# Design review: an antibody Fv against a DUF7455 domain-containing protein

The target is a DUF7455 domain-containing protein from Actinomycetes.

Target sequence: MENTTETTKLLVSDRCDVCGAQAYMRVQLAGGELLFCAHHGNANKAKLEPITLEWHDQSSDLNQA

Starting Fv, numbered sequentially along each chain: VH: EVQLVESGAEVKKPGSSVKVSCKASGGNFNDYAISWVRQAPGQGLEWMGRIQPEFGVARYAQKFQGRVTITADESTSTAYMELSSLRSEDTAVYYCARIDLKTKTLAFDYWGQGTTVTVSS VL: QSALTQPASVSGSLGQSVTISCTGTSSDLGRYYYFSWYQQHPGKAPNLMIYDTNRASGVSNRFSGSKSGNTASLTISGLQAEDEADYYCSSLDGNNNIVFGGGTKLTVL

Predicted complex (target, then binder):
């Protein structure tokens, strides 16, 4: 059985690597991934984006006001 | 020139722990991701986990989750791998290897010389 | 853990060409362009030969890499005695972990 897995979706159990809050961003680097809450993802974006293979942002799921 | 130098060989008893070091020189350690890869006698390469030193973020292969801890010290440009609850099947050569994140490639271009860990009763 | 399948052994004669395959799935090799090949002589650390389809610095142009669908290939032309070694492919798996193939022993006849 062939299995095509897209693992970009973040769940409530996925935690920010900096603070442990719920992660809303997945940043894939050549050496591995980082998970961020919206705050820490935005704080590091300028630094990391140039070396990022894929940046998945689900922060719109916060259902902003 | 980038160089990875590992700590010396270890002989351990079952149930104990081992901590292997990997000192990087000749580049910007904060740009690396350091993986630990082991090779049991006569066997293939087995990825154990990795660390990204700038954030201190480590990830582990499921097989080793709960027994391995990978850390890094930016000030000494050194990564560490600690494997606990050792068993005879943990006898292997343990390599560290780097990916330079700025290349955006899956390339372990520099490897340590390997650290032989022997687990025997 | 060995989601990447390689033949256990391959042989070729001096001066000939040989191809070593590495087959994964659509969630690893088929999804990610990022893969690499390593050569390992007995008692030595692995040595990077190919990353994606590029040769690593200092690697002979007799070595070339390619990928089609879920399969990566390493081709060695003009086989020489020193090419006798173990060869490993590597990729990201579907869980964003790094995985190696089981390895291929190349024998030069």
């Amino acid at each position: 059985m062939e299995n095509t897995t897209e693992t970009t979706k973040l769940l409530v159990s996925d935690r920010c690597d900096v603070c442990g809050a719920q992660a809303y961003m997945r940043v894939q680097l050549a050496g591995g991934e980082l998970l961020f809450c919206a705050h820490h993802g935005n704080a590091n974006k300028a630094k990391l984006e140039p070396i990022t293979l894929e940046w998945h942002d689900q922060s719109s799921d916060l259902n902003q006001a | 020139e980038v160089q990875l130098v590992e700590s010396g060989a270890e002989v351990k008893k079952p149930g104990s722990s081992v901590k292997v070091s990997c000192k990087a020189s000749g580049g910007n350690f904060n740009d690396y991701a350091i993986s630990w890869v082991r090779q049991a006698p006569g066997q293939g390469l087995e990825w154990m986990g990795r660390i990204q030193p700038e954030f201190g973020v480590a990830r582990y292969a499921q097989k080793f989750q709960g027994r391995v801890t990978i850390t890094a010290d930016e000030s000494t440009s050194t990564a560490y791998m600690e494997l606990s609850s050792l068993r005879s099947e943990d006898t292997a050569v343990y390599y560290c290897a780097r990916i330079d994140l700025k290349t955006k490639t899956l390339a372990f271009d520099y490897w340590g010389q390997g650290t032989t860990v022997t687990v025997s009763s | 853990q060995s989601a990447l399948t390689q033949p256990a052994s391959v042989s070729g004669s001096l001066g000939q060409s040989v191809t070593i395959s590495c087959t994964g799935t659509s969630s690893d090799l088929g999804r990610y362009y990022y893969f690499s090949w390593y050569q390992q002589h007995p008692g030595k650390a692995p040595n990077l030969m190919i990353y994606d389809t590029n040769r690593a610095s200092g690697v002979s142009n007799r070595f070339s890499g390619s990928k089609s669908g879920n399969t990566a290939s390493l081709t060695i032309s003009g086989l020489q005695a020193e090419d006798e070694a173990d060869y490993y492919c590597s990729s990201l798996d579907g869980n964003n972990n790094i995985v190696f193939g089981g390895g291929t022993k190349l024998t030069v006849l």

All structures and effects on binding here are a prediction model's presumably reasonable guesses, not measurements.

## Trial 1: VL N96D

VL N96D is a predicted improvement on the starting design and becomes the template, the best design so far. In CDR-L3, the asparagine rests against target Q28 and E33 and hydrogen-bonds to E33. The aspartate lies against target G32 and E33 and bonds to the E33 backbone. This fit may outweigh the cost of bringing two negative charges together.

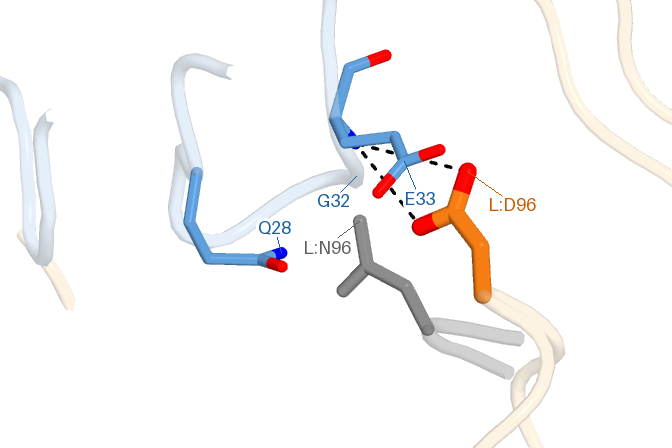
VL N96D beside target Q28, G32 and E33, with the old side chain gray, the new one orange and target residues blue. In every panel, a dashed line is a polar contact in that particular model; the text goes by what most predictions agree on, which may be fewer bonds.

## Trial 2: VH R50Y

The VH R50Y variant is predicted to be a far weaker binder than the template and is dropped. The CDR-H2 arginine hydrogen-bonds to the backbone of target G31 and lies along G31 and G32. With tyrosine, the binder cannot be placed reliably. A rigid ring may be a poor substitute for a flexible hydrogen-bond donor here.

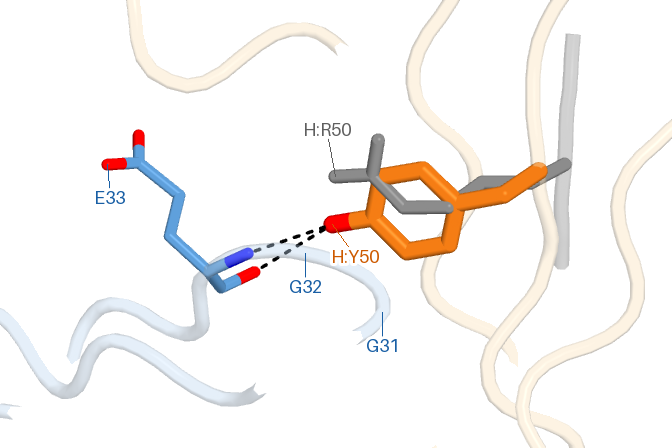
VH R50Y with target G31, G32 and E33.

## Trial 3: VH K104V + VL R31K

With VH K104V + VL R31K, the complex is expected to form far less readily, so the template stays. VH K104 in CDR-H3 lies against target I51 and L53, while VL R31 in CDR-L1 hydrogen-bonds to the backbone of target E6. The variant's pose is too uncertain to show what replaces these contacts, and neither swap can be blamed alone.

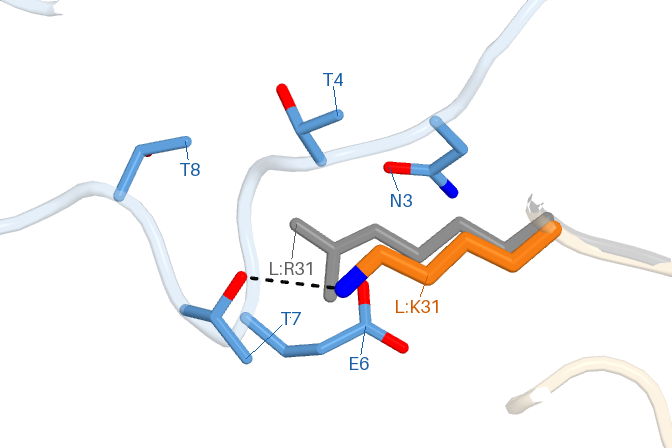
VL R31K with target N3, T4, E6, T7 and T8.

## Trial 4: VH V57F

VH V57F makes predicted binding weaker and is not kept. The CDR-H2 valine touches target D17 and L34. Phenylalanine keeps D17 but trades L34 for V18, while VH L101 gains contact with target I51. The smaller, branched side chain may fit better beside target L34 than a ring does.

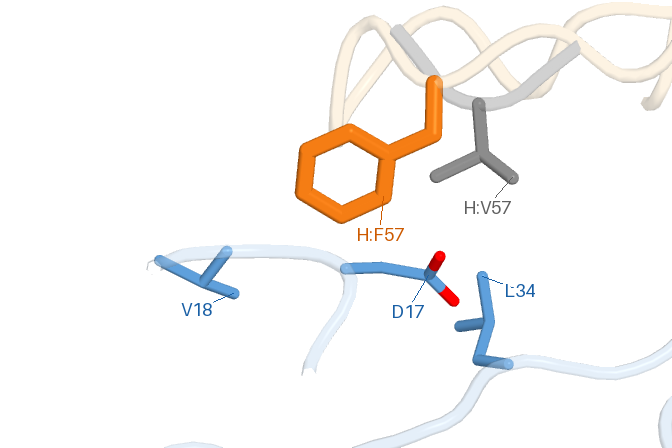
VH V57F with target D17, V18 and L34.

## Trial 5: VH L106P + VL L92Y

The pair VH L106P + VL L92Y outperforms the template in the prediction, and both swaps carry forward. In CDR-H3, proline settles against target A30, which leucine only grazed. In CDR-L3, a leucine that brushed target Q28 gives way to a tyrosine that touches G32 and hydrogen-bonds to the backbone of A30, G31 and G32. Such small target residues leave their backbone accessible, which plausibly suits a hydroxyl, but either swap could account for the gain.

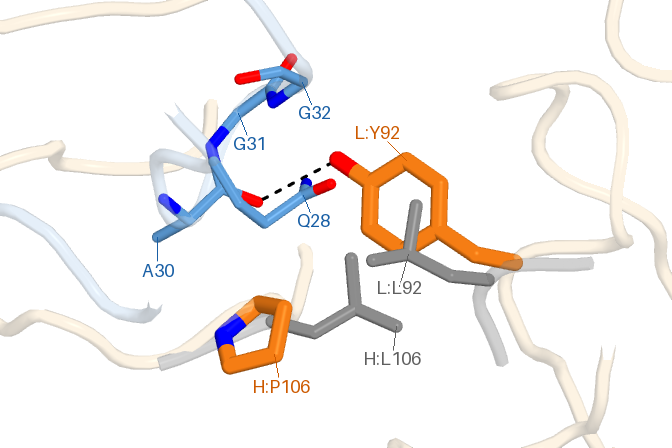
VH L106P + VL L92Y with target Q28, A30, G31 and G32.

## Trial 6: VH R50L + VH I99V

VH R50L + VH I99V is a large predicted regression from the template and is discarded. Leucine still touches target G31 but cannot make arginine's backbone hydrogen bond. In CDR-H3, the shorter valine keeps target A30 and loses G31. VH Q52 gains bonds to the backbone of target G31 and G32, while VL Y92 no longer rests on G32. Losing the arginine's bond is a plausible cause, though the swaps are not separated.

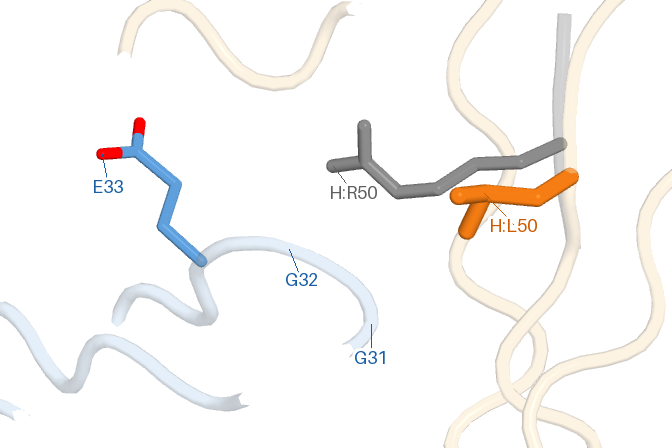
VH R50L with target G31, G32 and E33.

## Trial 7: VH F55Y + VH K104N

The VH F55Y + VH K104N variant is modelled as a far weaker binder, and the template stands. In CDR-H2, tyrosine meets the same target residues as phenylalanine: L34, F36, N44 and L48. Asparagine gives up lysine's contacts with target I51 and L53 and finds no lasting replacement. That loss is the visible change, but a hydroxyl in a largely hydrophobic patch could also be costly.

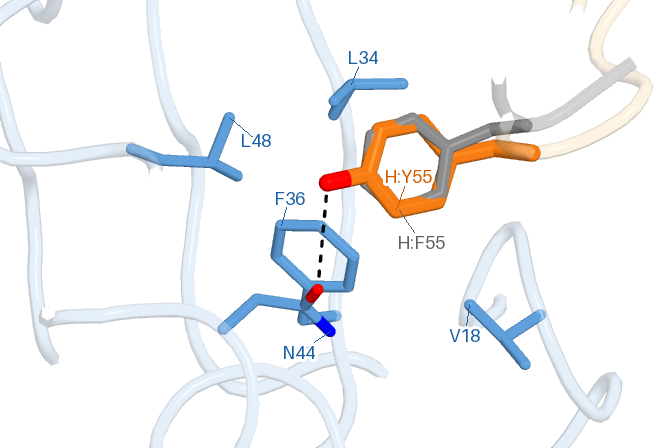
VH F55Y with target V18, L34, F36, N44 and L48.

## Trial 8: VH R50Q

With VH R50Q, the complex is predicted to form less readily, so arginine stays. Glutamine preserves the hydrogen bond to the target G31 backbone, but both this position and VH A33 stop packing against G31. The bond alone thus seems insufficient, and arginine's reach or charge probably matters too.

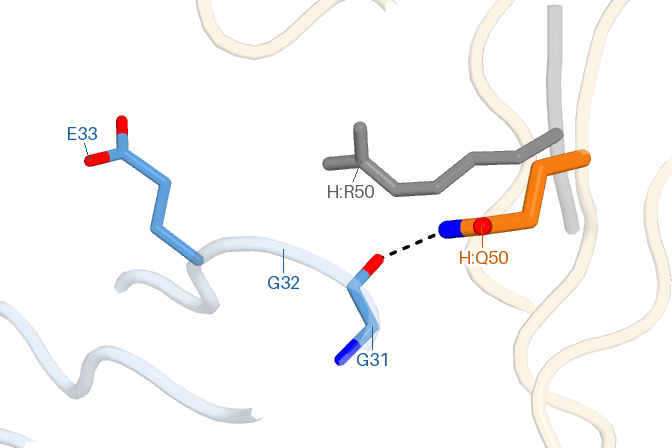
VH R50Q with target G31, G32 and E33.

## Trial 9: VH R59H

VH R59H makes little difference to predicted binding, and the template is unchanged. The CDR-H2 arginine forms a salt bridge with target D17, whereas histidine has no persistent contact. The bridge appears to add little, as is common when water competes for charged groups.

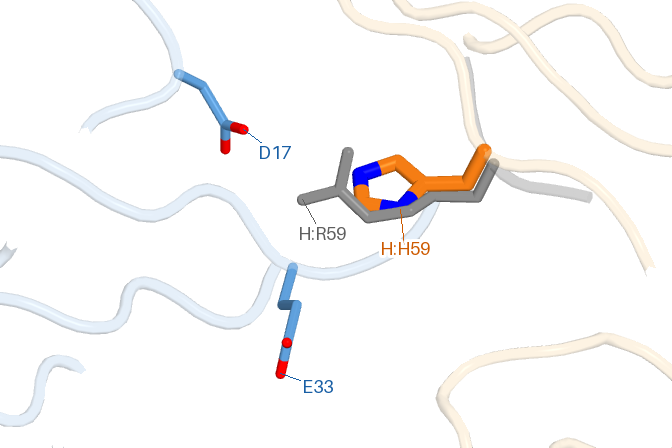
VH R59H with target D17 and E33.

## Trial 10: VH Q52F

VH Q52F is computed to outperform the template and is carried forward. The CDR-H2 glutamine touches only target L34, while phenylalanine spreads across L29, G31, G32 and L34. VH K104 also gains a hydrogen bond to the target P50 backbone, and VL Y92 gains packing against target G31 as VH R50 loses it. The flat, nonpolar ring probably suits a surface built from leucines and glycines.

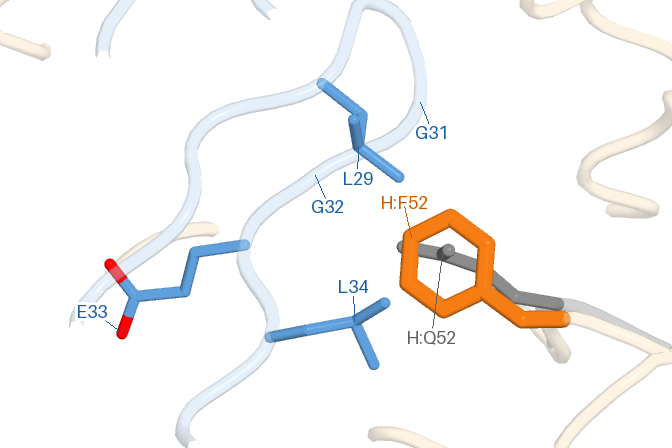
VH Q52F with target L29, G31, G32, E33 and L34.

## Trial 11: VL Y92R

VL Y92R amounts to no clear predicted change from the template and is not adopted. Tyrosine bonds to the backbone of target A30, G31 and G32 and leans on both glycines. Arginine retains only the bond to A30, which suggests that this template does not need the full tyrosine network.

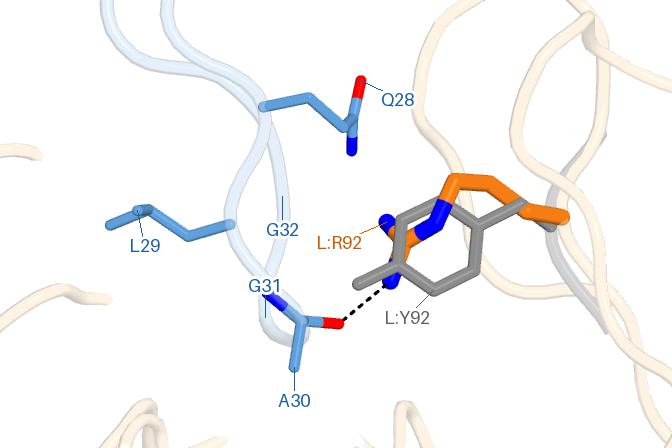
VL Y92R with target Q28, L29, A30, G31 and G32.

## Trial 12: VL R31F

The VL R31F variant is about level with the template in predicted binding, so arginine remains. It touches target T4 and T8 and forms a salt bridge with target E54, whereas phenylalanine rests on target Q28. Either the new contact offsets the old ones or neither set contributes much.

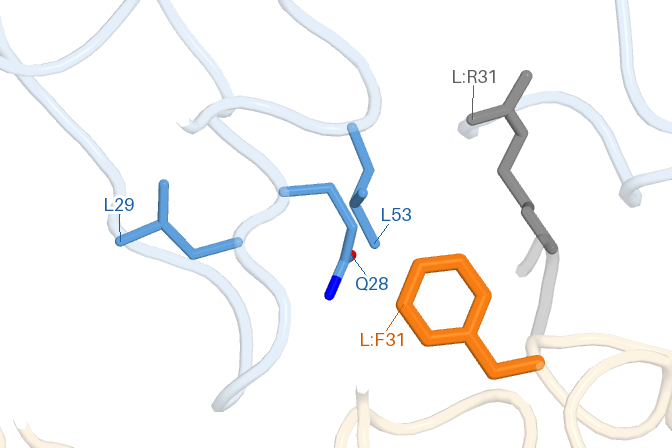
VL R31F with target Q28, L29 and L53, the old binder overlaid on the new pose.

## Trial 13: VH K102F + VL Y92L

With VH K102F + VL Y92L, the complex is expected to form about as readily, and neither swap is kept. In CDR-H3, phenylalanine touches target I51 as lysine did. Leucine loses tyrosine's bonds to target A30, G31 and G32 and only skims Q28. VH L101 picks up target I51, while VH A33 loses target G31. The tyrosine again looks replaceable, although the VH swap could be masking a loss.

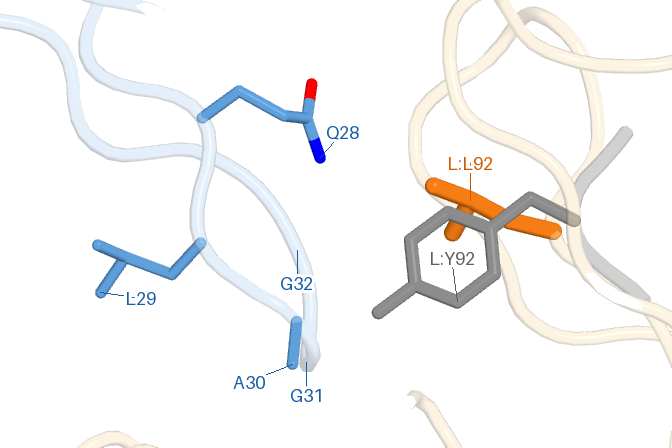
VL Y92L with target Q28, L29, A30, G31 and G32.

## Trial 14: VH P106F

VH P106F leaves modelled binding about the same, and proline stays. Proline sits against target A30, which phenylalanine hardly touches. VH A33 also loses target G31, and VH K104 loses its bond to the target P50 backbone. The contacts do not explain why these losses cost so little.

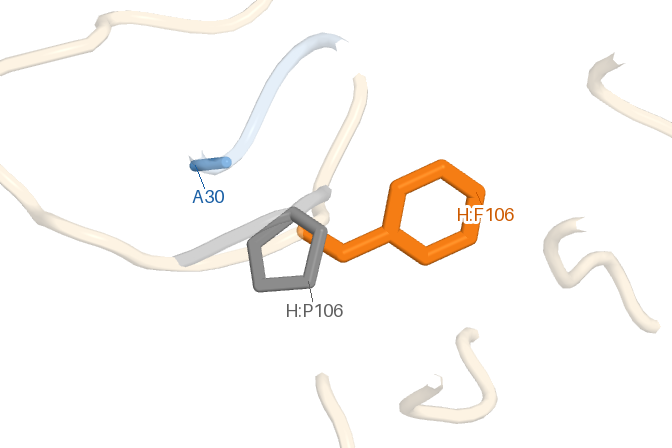
VH P106F with target A30.

## Trial 15: VH E54R + VL Y32V

The pair VH E54R + VL Y32V roughly matches the template in the prediction and is not retained. In CDR-H2, glutamate's salt bridge with target K47 gives way to two neighbouring positive charges. In CDR-L1, valine keeps tyrosine's contact with target Q28 but not L53, and VL R31 loses its bridge to target E54. These changes look unfavorable, so the level outcome suggests that the charge pairs carry little weight.

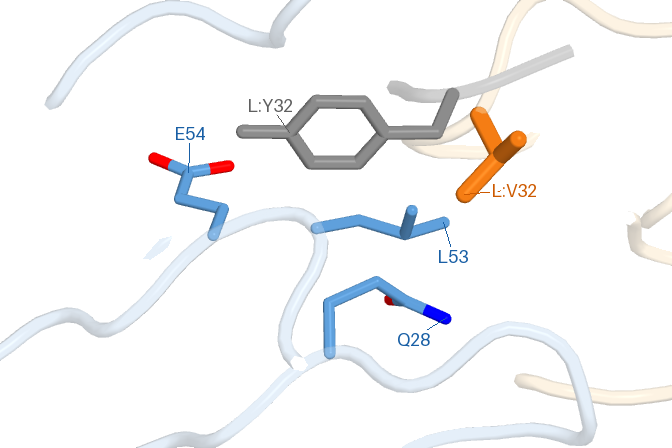
VL Y32V with target Q28, L53 and E54.

## Trial 16: VL Y32N

VL Y32N brings essentially no predicted change from the template, which is kept. Tyrosine lies against target Q28 and L53, while asparagine holds no stable contact. VL R31 also loses target T8 and its salt bridge with target E54. Together with trials 12 and 15, this points to CDR-L1 as a tolerant part of the interface.

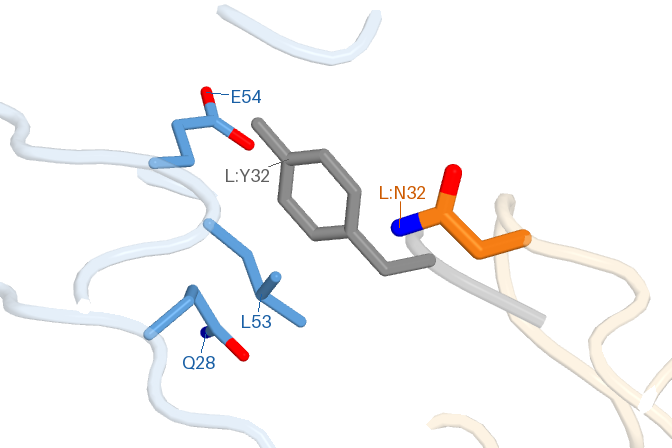
VL Y32N with target Q28, L53 and E54.

## Trial 17: VH K102S + VH K104Y

The VH K102S + VH K104Y variant is predicted to bind far more weakly and is set aside. Serine scarcely reaches target I51, where VH K102 rested. Tyrosine keeps the contacts of VH K104 with target I51 and L53 but lacks its bond to the P50 backbone, and VH A33 loses target G31. Those last two losses are tolerated in trial 14, so they are unlikely to be the whole explanation. Removing two positive charges or loosening the cover over target I51 may matter more.

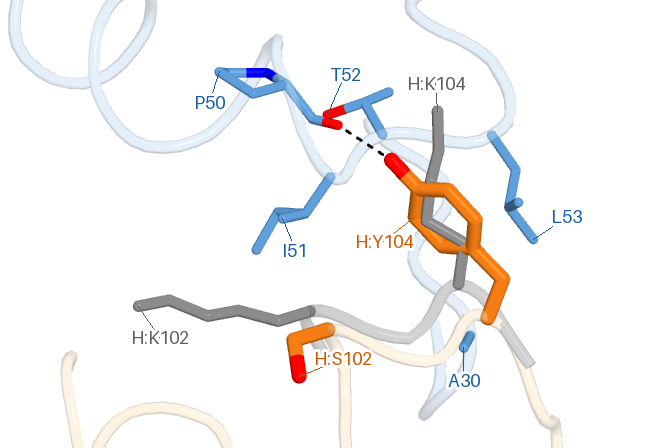
VH K102S + VH K104Y with target A30, P50, I51, T52 and L53.

## Trial 18: VH F52R

With VH F52R, the complex is computed to form far less readily, so phenylalanine stays. Arginine hydrogen-bonds to the backbone of target G31, G32 and E33 and still touches G32 and L34, but loses the ring's packing against L29 and G31. VH R50 regains packing against target G31, while VL Y92 loses its hold on that glycine and VL Y32 loses target L53. Extra hydrogen bonds apparently cannot replace nonpolar cover here, perhaps because burying a charge is expensive.

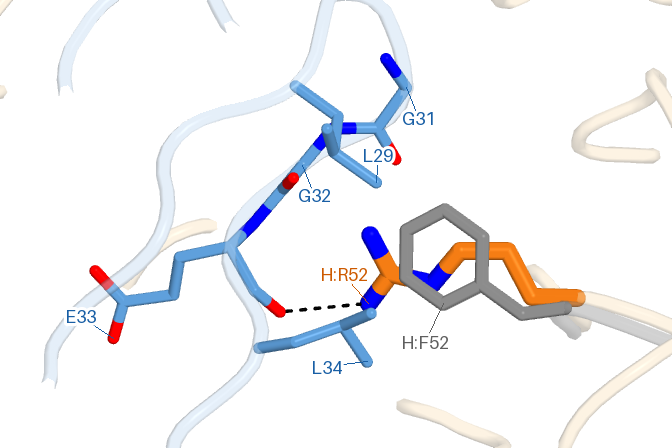
VH F52R with target L29, G31, G32, E33 and L34.

## The final design and what the target wants

The best design is the template from trial 10, carrying VH Q52F + VH L106P + VL L92Y + VL N96D. It is predicted to bind far better than the starting Fv, and its interface is modelled with confidence.

Final sequence: VH: EVQLVESGAEVKKPGSSVKVSCKASGGNFNDYAISWVRQAPGQGLEWMGRIFPEFGVARYAQKFQGRVTITADESTSTAYMELSSLRSEDTAVYYCARIDLKTKTPAFDYWGQGTTVTVSS VL: QSALTQPASVSGSLGQSVTISCTGTSSDLGRYYYFSWYQQHPGKAPNLMIYDTNRASGVSNRFSGSKSGNTASLTISGLQAEDEADYYCSSYDGNDNIVFGGGTKLTVL

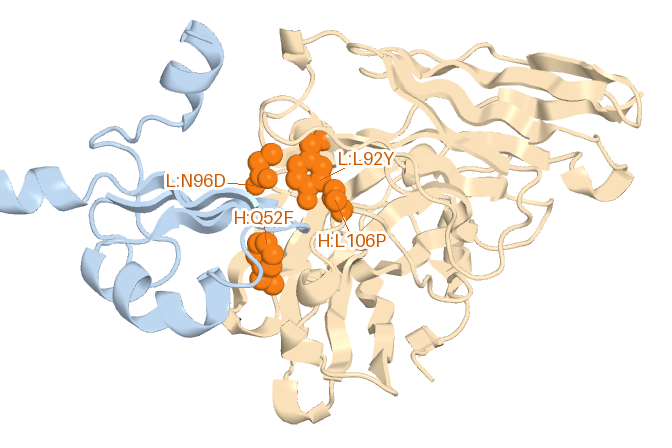
The whole final complex, with the target pale blue, the binder pale orange and the side chains that differ from the start as orange spheres.

The predictions favor a binder centered on the target stretch from L29 to L34. The clearest preferences, each isolated by single swaps, are a nonpolar aromatic ring at VH 52 over the leucines and glycines, arginine at VH 50 bonding to the target G31 backbone, compact valine over phenylalanine at VH 57, and aspartate over asparagine at VL 96.

The predictions also favor keeping VH K104 against target P50, I51 and L53, and VH F55 against target L34, F36 and L48, although the evidence for both comes only from paired swaps. VH P106 and VL Y92 help when introduced together, yet each is later replaced with little effect.

CDR-L1 and the salt bridges to target D17, K47 and E54 appear to leave room for variation. The changes to avoid, as modelled, are replacing VH R50, putting arginine at VH 52 or a bulky ring at VH 57 and, less certainly, giving up the lysine at VH 104.